User: A loop phenylalanine of the target, a DinB family protein from Sphingobacteriaceae, is surrounded by side chains from this 64-residue minibinder.

The target is: MLVDKKKLSNSLKKTFDTFIESISKFDRQEINHQRNMGEWTAGQVADHVIKATGGLPDSHVEKPVREVDLYVKSLQDIFLNFEIKMESPDFIYPENGPFNRDELITDLELNKQRYVDIIQNEDLRVVCLDFEFPTYGFLTRYEWLMFIQFHTQRHNHQLMQIFKGL

The starting binder is: MRRRSLSFAEAAALYRLMLEGRVKEVVRRLRAAGGRVSPINPDGSPEEIREHLKAFPEYYLSAR

Predicted complex (target, then binder):
């Protein structure tokens, strides 16, 4: 399978730019406003995306023995189905903030650029060996980049729900 | 920008070091990151640290 790097780069840029636009709709007070106990603020959602993105677990790689995009459809179906919610470990909780909106945007822009650079410079067809994705195992760089987009799009939906409830 | 908790990339890298048996290096890095900002206790047993280092990056990968 050949990877259309231009299409992928444009899609990833659009995903991050859409998320950044959503964050930009919150003012300084709104970014840290907690509507209900136990719910994330918009700042916490952005911080979560920043910490989930920025790199790939690809210090060690190998040639795939399977289709480069084998798990993309399944990941998309799960992460863009907003009725699916998986449990998180009880001992992990979001950082409290307060968050600075402009700093969040700067970090998101940096993470976006790191992925654009990866797409331009790296072989996306290799399997990344530094961490196993639960259930699926080791994903290709391409599958990781697609997952990152679905993950960010899912949290953009979460941001828009928070914004509507202001 | 300063982050207080570990990112996916940071936690996954530390988890790999644990799998390689490099426990002292992992503890050193966790202490350098500060106990207040990491939910992973650097004074815990190697098994506890490894389990938390696996669970922490998985948290970022879940459909939360």
């Amino acid at each position: 399978m050949l990877v259309d790097k231009k299409k992928l780069s444009n899609s990833l840029k659009k995903t991050f730019d859409t998320f950044i636009e959503s964050i930009s709709k919150f003012d300084r007070q709104e970014i840290n406003h907690q509507r209900n106990m136990g719910e994330w603020t918009a700042g916490q959602v952005a911080d979560h995306v920043i910490k989930a993105t920025g790199g790939l677990p690809d210090s060690h790689v190998e040639k795939p023995v399977r289709e480069v995009d084998l798990y993309v459809k399944s990941l998309q179906d799960i992460f863009l189905n907003f009725e699916i919610k998986m449990e998180s470990p009880d001992f992990i909780y979001p950082e409290n903030g307060p968050f600075n909106r402009d700093e969040l945007i700067t970090d998101l822009e940096l993470n976006k650029q790191r992925y654009v650079d990866i797409i331009q410079n790296e072989d996306l067809r290799v399997v990344c060996l530094d961490f196993e994705f639960p259930t699926y195992g080791f994903l290709t760089r391409y599958e990781w980049l697609m997952f990152i987009q679905f993950h960010t799009q899912r949290h953009n939906h979460q941001l828009m729900q928070i914004f509507k409830g202001l | 920008m300063r982050r207080r908790s570990l990112s996916f990339a940071e936690a996954a890298a530390l988890y790999r070091l644990m799998l390689e048996g490099r426990v002292k290096e992992v503890v050193r890095r966790l202490r350098a990151a500060g106990g207040r900002v990491s939910p992973i206790n650097p004074d815990g047993s190697p098994e506890e640290i490894r389990e938390h280092l696996k669970a922490f990056p998985e948290y970022y990968l879940s459909a939360r």

How should I read changes to it?

Advisor: All structures and binding effects here are computed predictions, not laboratory measurements. Each variant is compared with the reference, the best design so far. Substitutions are always in the binder, and the residues they touch are the target's.

User: What does L6->V + Y15->M do?

Advisor: L6, in a loop, has no steady contact, while Y15 in helix 1 rests on that phenylalanine, F131. The predicted effect is strongly negative, with no reliable pose. Losing an aromatic partner for F131 may matter, though neither substitution is isolated.

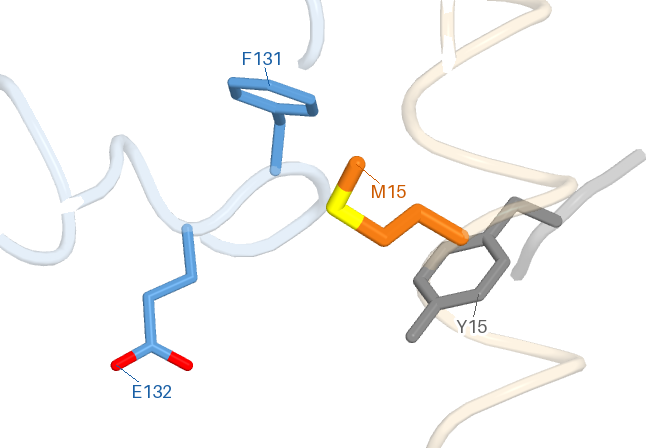
Y15->M near target F131 and E132, with the old side chain gray, the new one orange and target residues blue. In every panel, a dashed line is a polar contact in that particular model; the discussion ignores those that don't recur across predictions.

User: And F56->N + L61->F?

Advisor: Both lie in helix 3, F56 against I92 and L61 among F131, F133, W144 and F147. A large negative effect is predicted, and placement becomes uncertain. Asparagine offers less nonpolar surface, and phenylalanine may crowd the aromatic pocket.

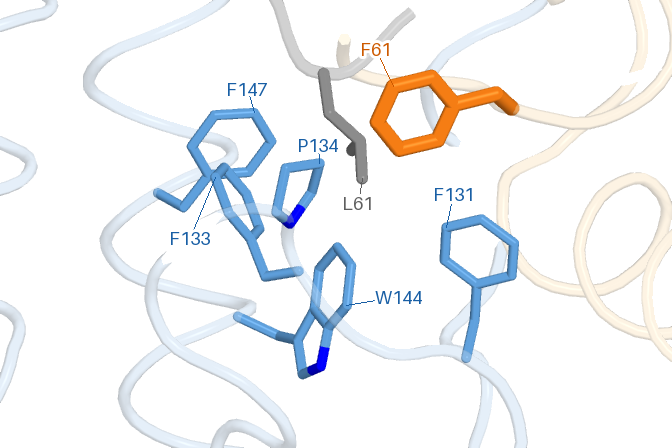
L61->F overlaid on the reference pose, near target F131, F133, W144 and F147.

User: What about R16->E + K54->Q?

Advisor: R16 forms a salt bridge with D130 and hydrogen-bonds to H60 and the L129 backbone; K54 only grazes F131. The predicted effect is sharply negative, leaving no dependable pose. Glutamate could repel D130.

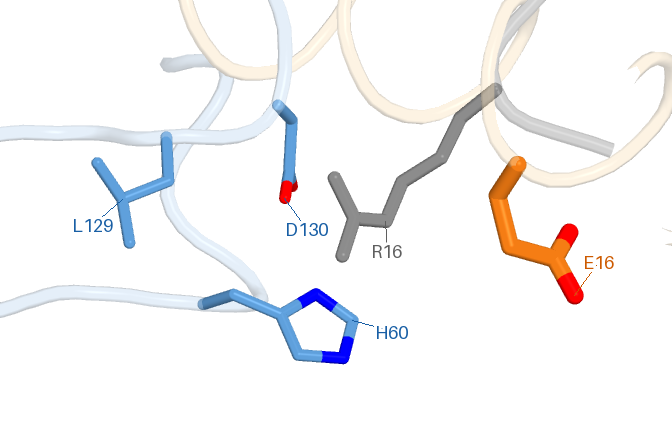
R16->E overlaid near target H60, L129 and D130.

User: How does E58->Q + L61->K fare?

Advisor: E58 lies against F131 and P134, and L61 fills the aromatic pocket. The prediction is strongly negative, without a settled pose. Burying lysine's charge is probably costly.

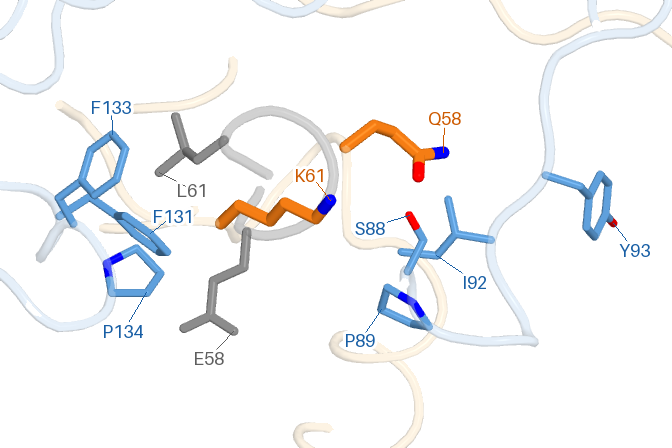
E58->Q + L61->K overlaid near target I92, F131, F133 and P134.

User: And R3->Y + P57->K?

Advisor: R3, in the opening loop, brushes E95, and the binder's P57 in helix 3 leans on F131. The predicted effect is very negative, and docking is uncertain. A long, charged side chain may fit poorly beside F131.

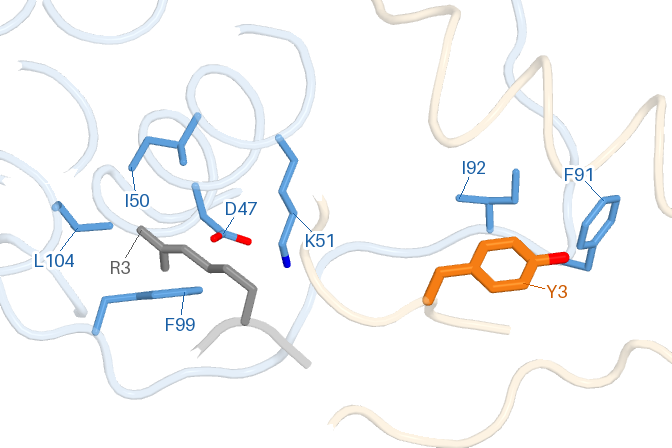
R3->Y overlaid near target D47, I50 and K51.

User: What happens with R3->P + H52->Q?

Advisor: R3 skims E95, while H52 in helix 3 sits against F91. Here the predicted effect is negative. P3 has no steady contact and Q52 hardly reaches F91. The binder's A55 gains P89, but the R16 salt bridge and E58's contact with P134 disappear, suggesting a looser fit.

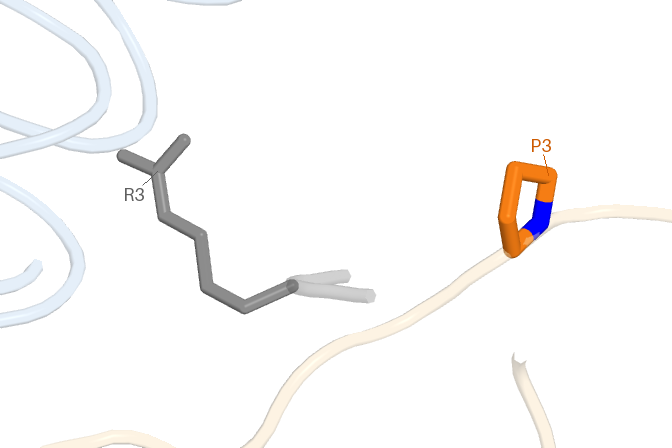
R3->P, with the old binder overlaid on the new pose and no target residue close enough to draw.

User: And F56->Y + L61->E?

Advisor: F56 covers I92, and L61 sits in the aromatic cluster. The predicted effect is heavily negative, with no credible pose. Every L61 replacement so far has accompanied such a result, suggesting a pocket suited to leucine, although each came with another substitution.

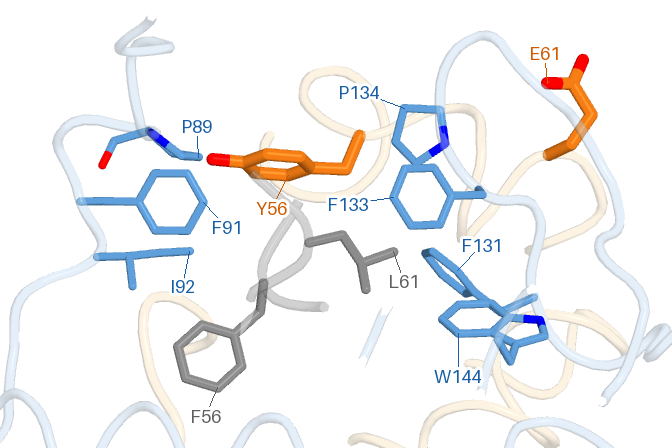
F56->Y + L61->E overlaid near target I92, F131, F133 and W144.

User: What about Y59->H + Y60->P?

Advisor: In helix 3, Y59 touches H48, S88 and I92. Y60 touches H48, K51 and A52, and its backbone hydrogen-bonds to H151. A strongly negative effect is predicted, with the pose unresolved. Proline may distort this stretch of backbone.

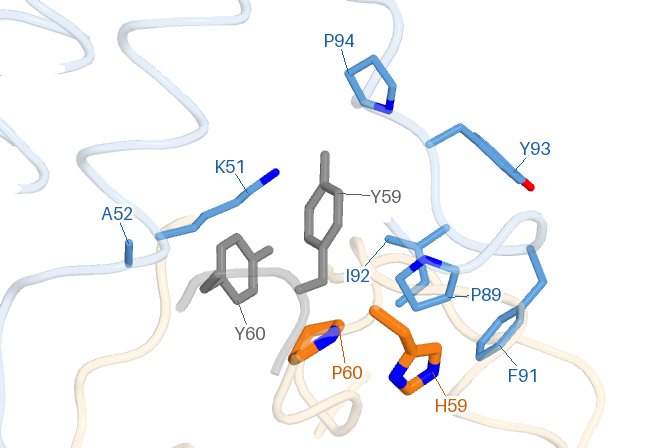
Y59->H + Y60->P overlaid near target K51, A52 and I92.

User: And S7->Y + Y60->L?

Advisor: S7, just before helix 1, touches K51; Y60 lies against H48, K51 and A52. The predicted effect is positive, making this the reference. Y7 spreads over I50, K51 and G54, while L60 keeps K51 and A52 and bonds through its backbone to H48 and H151. The binder's A9 gains G54 and G55, and S62 bonds to H48, though the R16 salt bridge and backbone bonds from S5 and A63 go. Broader packing and closer backbone approach may together explain the gain.

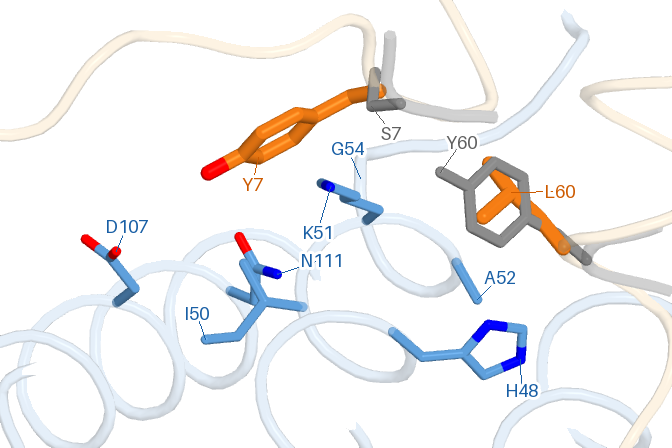
S7->Y + Y60->L near target H48, I50, K51, A52 and G54.

User: From there, what does Y59->S + R64->Q do?

Advisor: Y59 now touches W40, H48, S88 and I92. The terminal R64 rests on W40 and hydrogen-bonds to G38 and Q158. The predicted effect is markedly negative, with no trustworthy pose. Shortening both side chains may weaken the hold around W40.

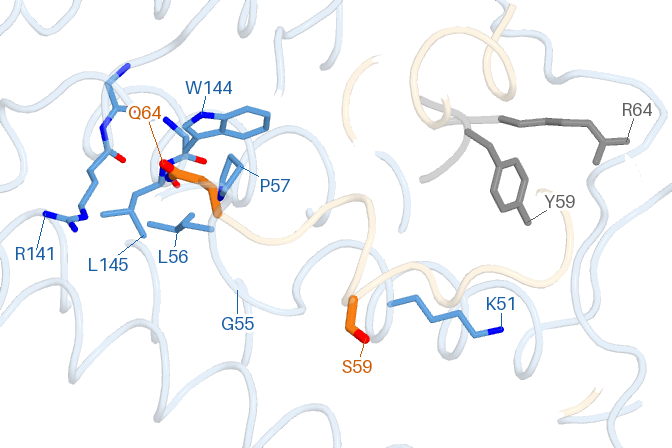
Y59->S + R64->Q overlaid near target K51, P57 and W144.

User: And L6->P + R64->Q?

Advisor: L6 grazes K51, and R64 spans G38, W40 and Q158. The effect is predicted to be negative. P6 still grazes K51; Q64 keeps W40 and bonds to S88, but loses G38 and Q158. Arginine's reach may be useful here.

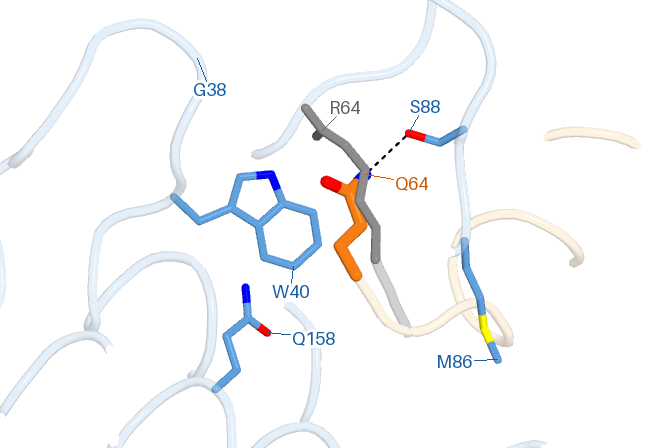
R64->Q near target G38, W40, S88 and Q158.

User: How about Y59->S + A63->P?

Advisor: Y59 lies across W40, H48, S88 and I92. A63, in the tail, fits against F79, R154 and H155, with a backbone bond to R154. The predicted effect is severely negative, and no pose is convincing. Proline may prevent the tail from taking the required shape.

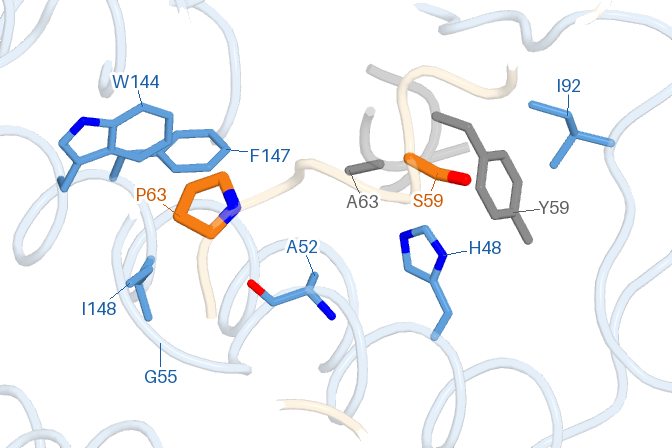
Y59->S + A63->P overlaid near target H48, I92, W144 and F147.

User: And P57->G + Y59->S?

Advisor: The binder's P57 rests on F131, and Y59 has those same partners. A positive effect is predicted, so this becomes the reference. G57 and S59 make only faint contacts. The binder's A12 gains the target's P57, while its contacts with G54 and R16's bond to H60 are lost. The contacts don't explain the gain; perhaps glycine lets the chain settle differently. Serine at 59 is evidently acceptable in this setting.

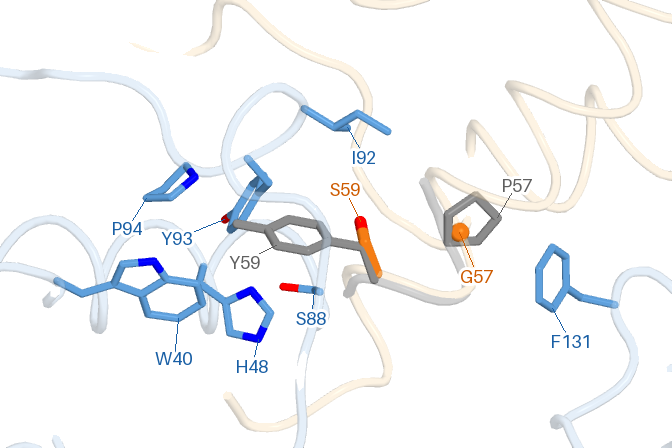
P57->G + Y59->S near target H48, S88, I92 and F131.

User: What about R3->P + R64->Q?

Advisor: R3 has no steady contact, while R64 holds G38 and W40 and now forms a salt bridge with D90. The predicted effect is strongly negative. The pose shifts, P3 stays unengaged, Q64 merely brushes K85, and A63 loses its bond to R154. Arginine probably anchors the tail.

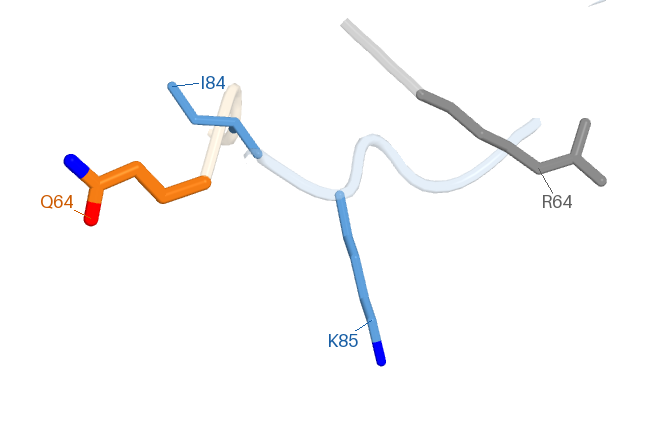
R64->Q near target I84 and K85, with the old binder overlaid on the new pose.

User: And R2->I + A63->S?

Advisor: R2, in the opening loop, has no lasting partner; A63 nestles against F79, R154 and H155. A large negative effect is predicted, with no secure placement. A hydroxyl may be unwelcome beside F79.

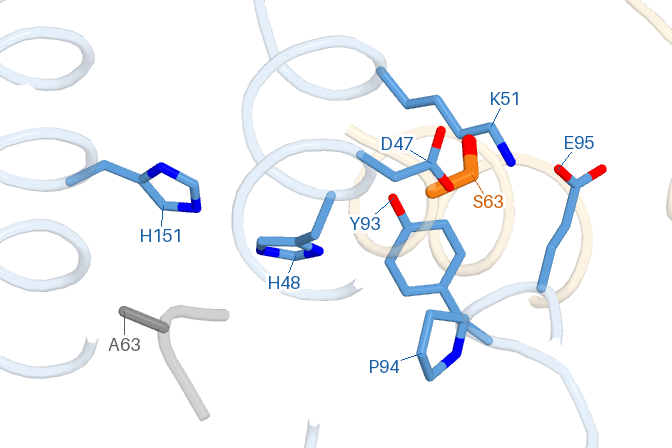
A63->S overlaid near target H48, K51 and H151.

User: What does R2->A + A9->L do?

Advisor: R2 makes no steady contact, and A9 in helix 1 sits against G55. The prediction is very negative, and the pose is unreliable. Leucine probably lacks room so near the target's backbone.

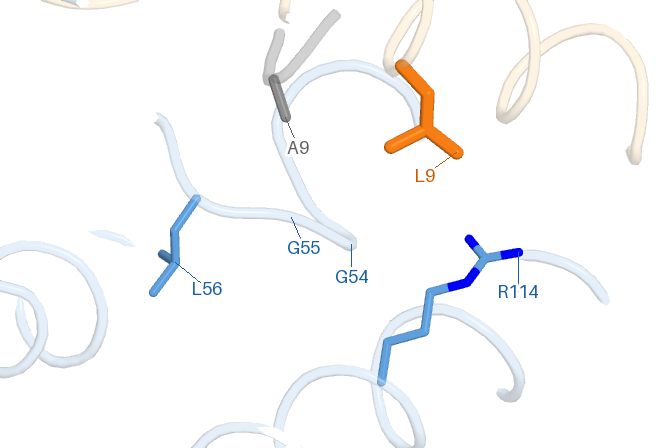
A9->L overlaid near target G54, G55 and L56.

User: And A12->V + L60->K?

Advisor: A12 in helix 1 meets the target's P57 and F131. L60 touches K51, A52 and Y93, with a backbone bond to H151. The predicted effect is strongly negative, again without a clear pose. Valine may crowd the helix, and lysine could repel K51.

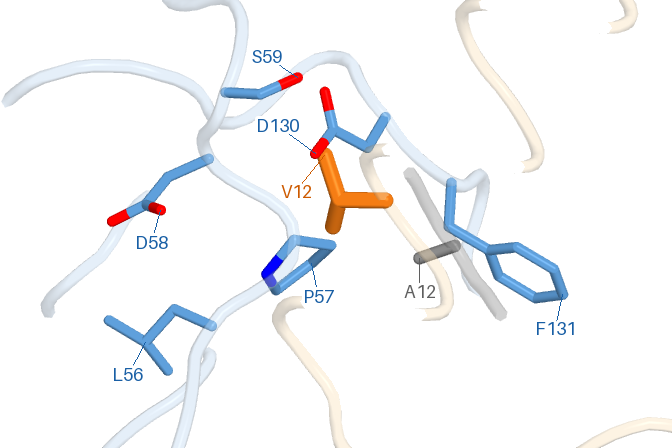
A12->V overlaid near target P57 and F131.

User: Which design is best overall?

Advisor: The one carrying S7->Y + P57->G + Y59->S + Y60->L, predicted to improve on the start and form a confident interface.

Its sequence is: MRRRSLYFAEAAALYRLMLEGRVKEVVRRLRAAGGRVSPINPDGSPEEIREHLKAFGESLLSAR

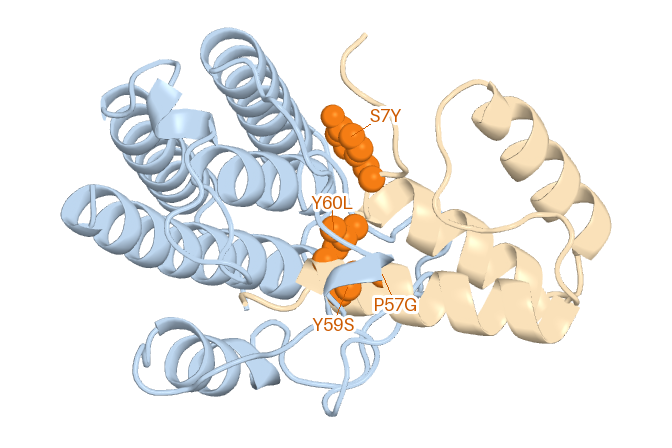
The final complex, with the target pale blue, the binder pale orange and side chains changed from the start as orange spheres.

User: So what does this target want?

Advisor: The predictions favor nonpolar coverage of the target's F131 by binder F8, A12, Y15 and L61, with that leucine also reaching F133, W144 and F147. Around target K51, they favor binder Y7 and L60. Binder F56 covers I92, and R16 lies beside D130. In the tail, they favor a small A63 against F79 and a long, positive R64 reaching W40 and D90, while the binder backbone bonds to H48, H151 and R154.

They disfavor charge or extra bulk at binder position 61, larger side chains at 9 and 12, an acid at 16, lysine at 57 or 60, and proline at 60 or 63, while glycine at 57 with serine at 59 is favored. Because substitutions came in pairs, each single-position preference remains an inference.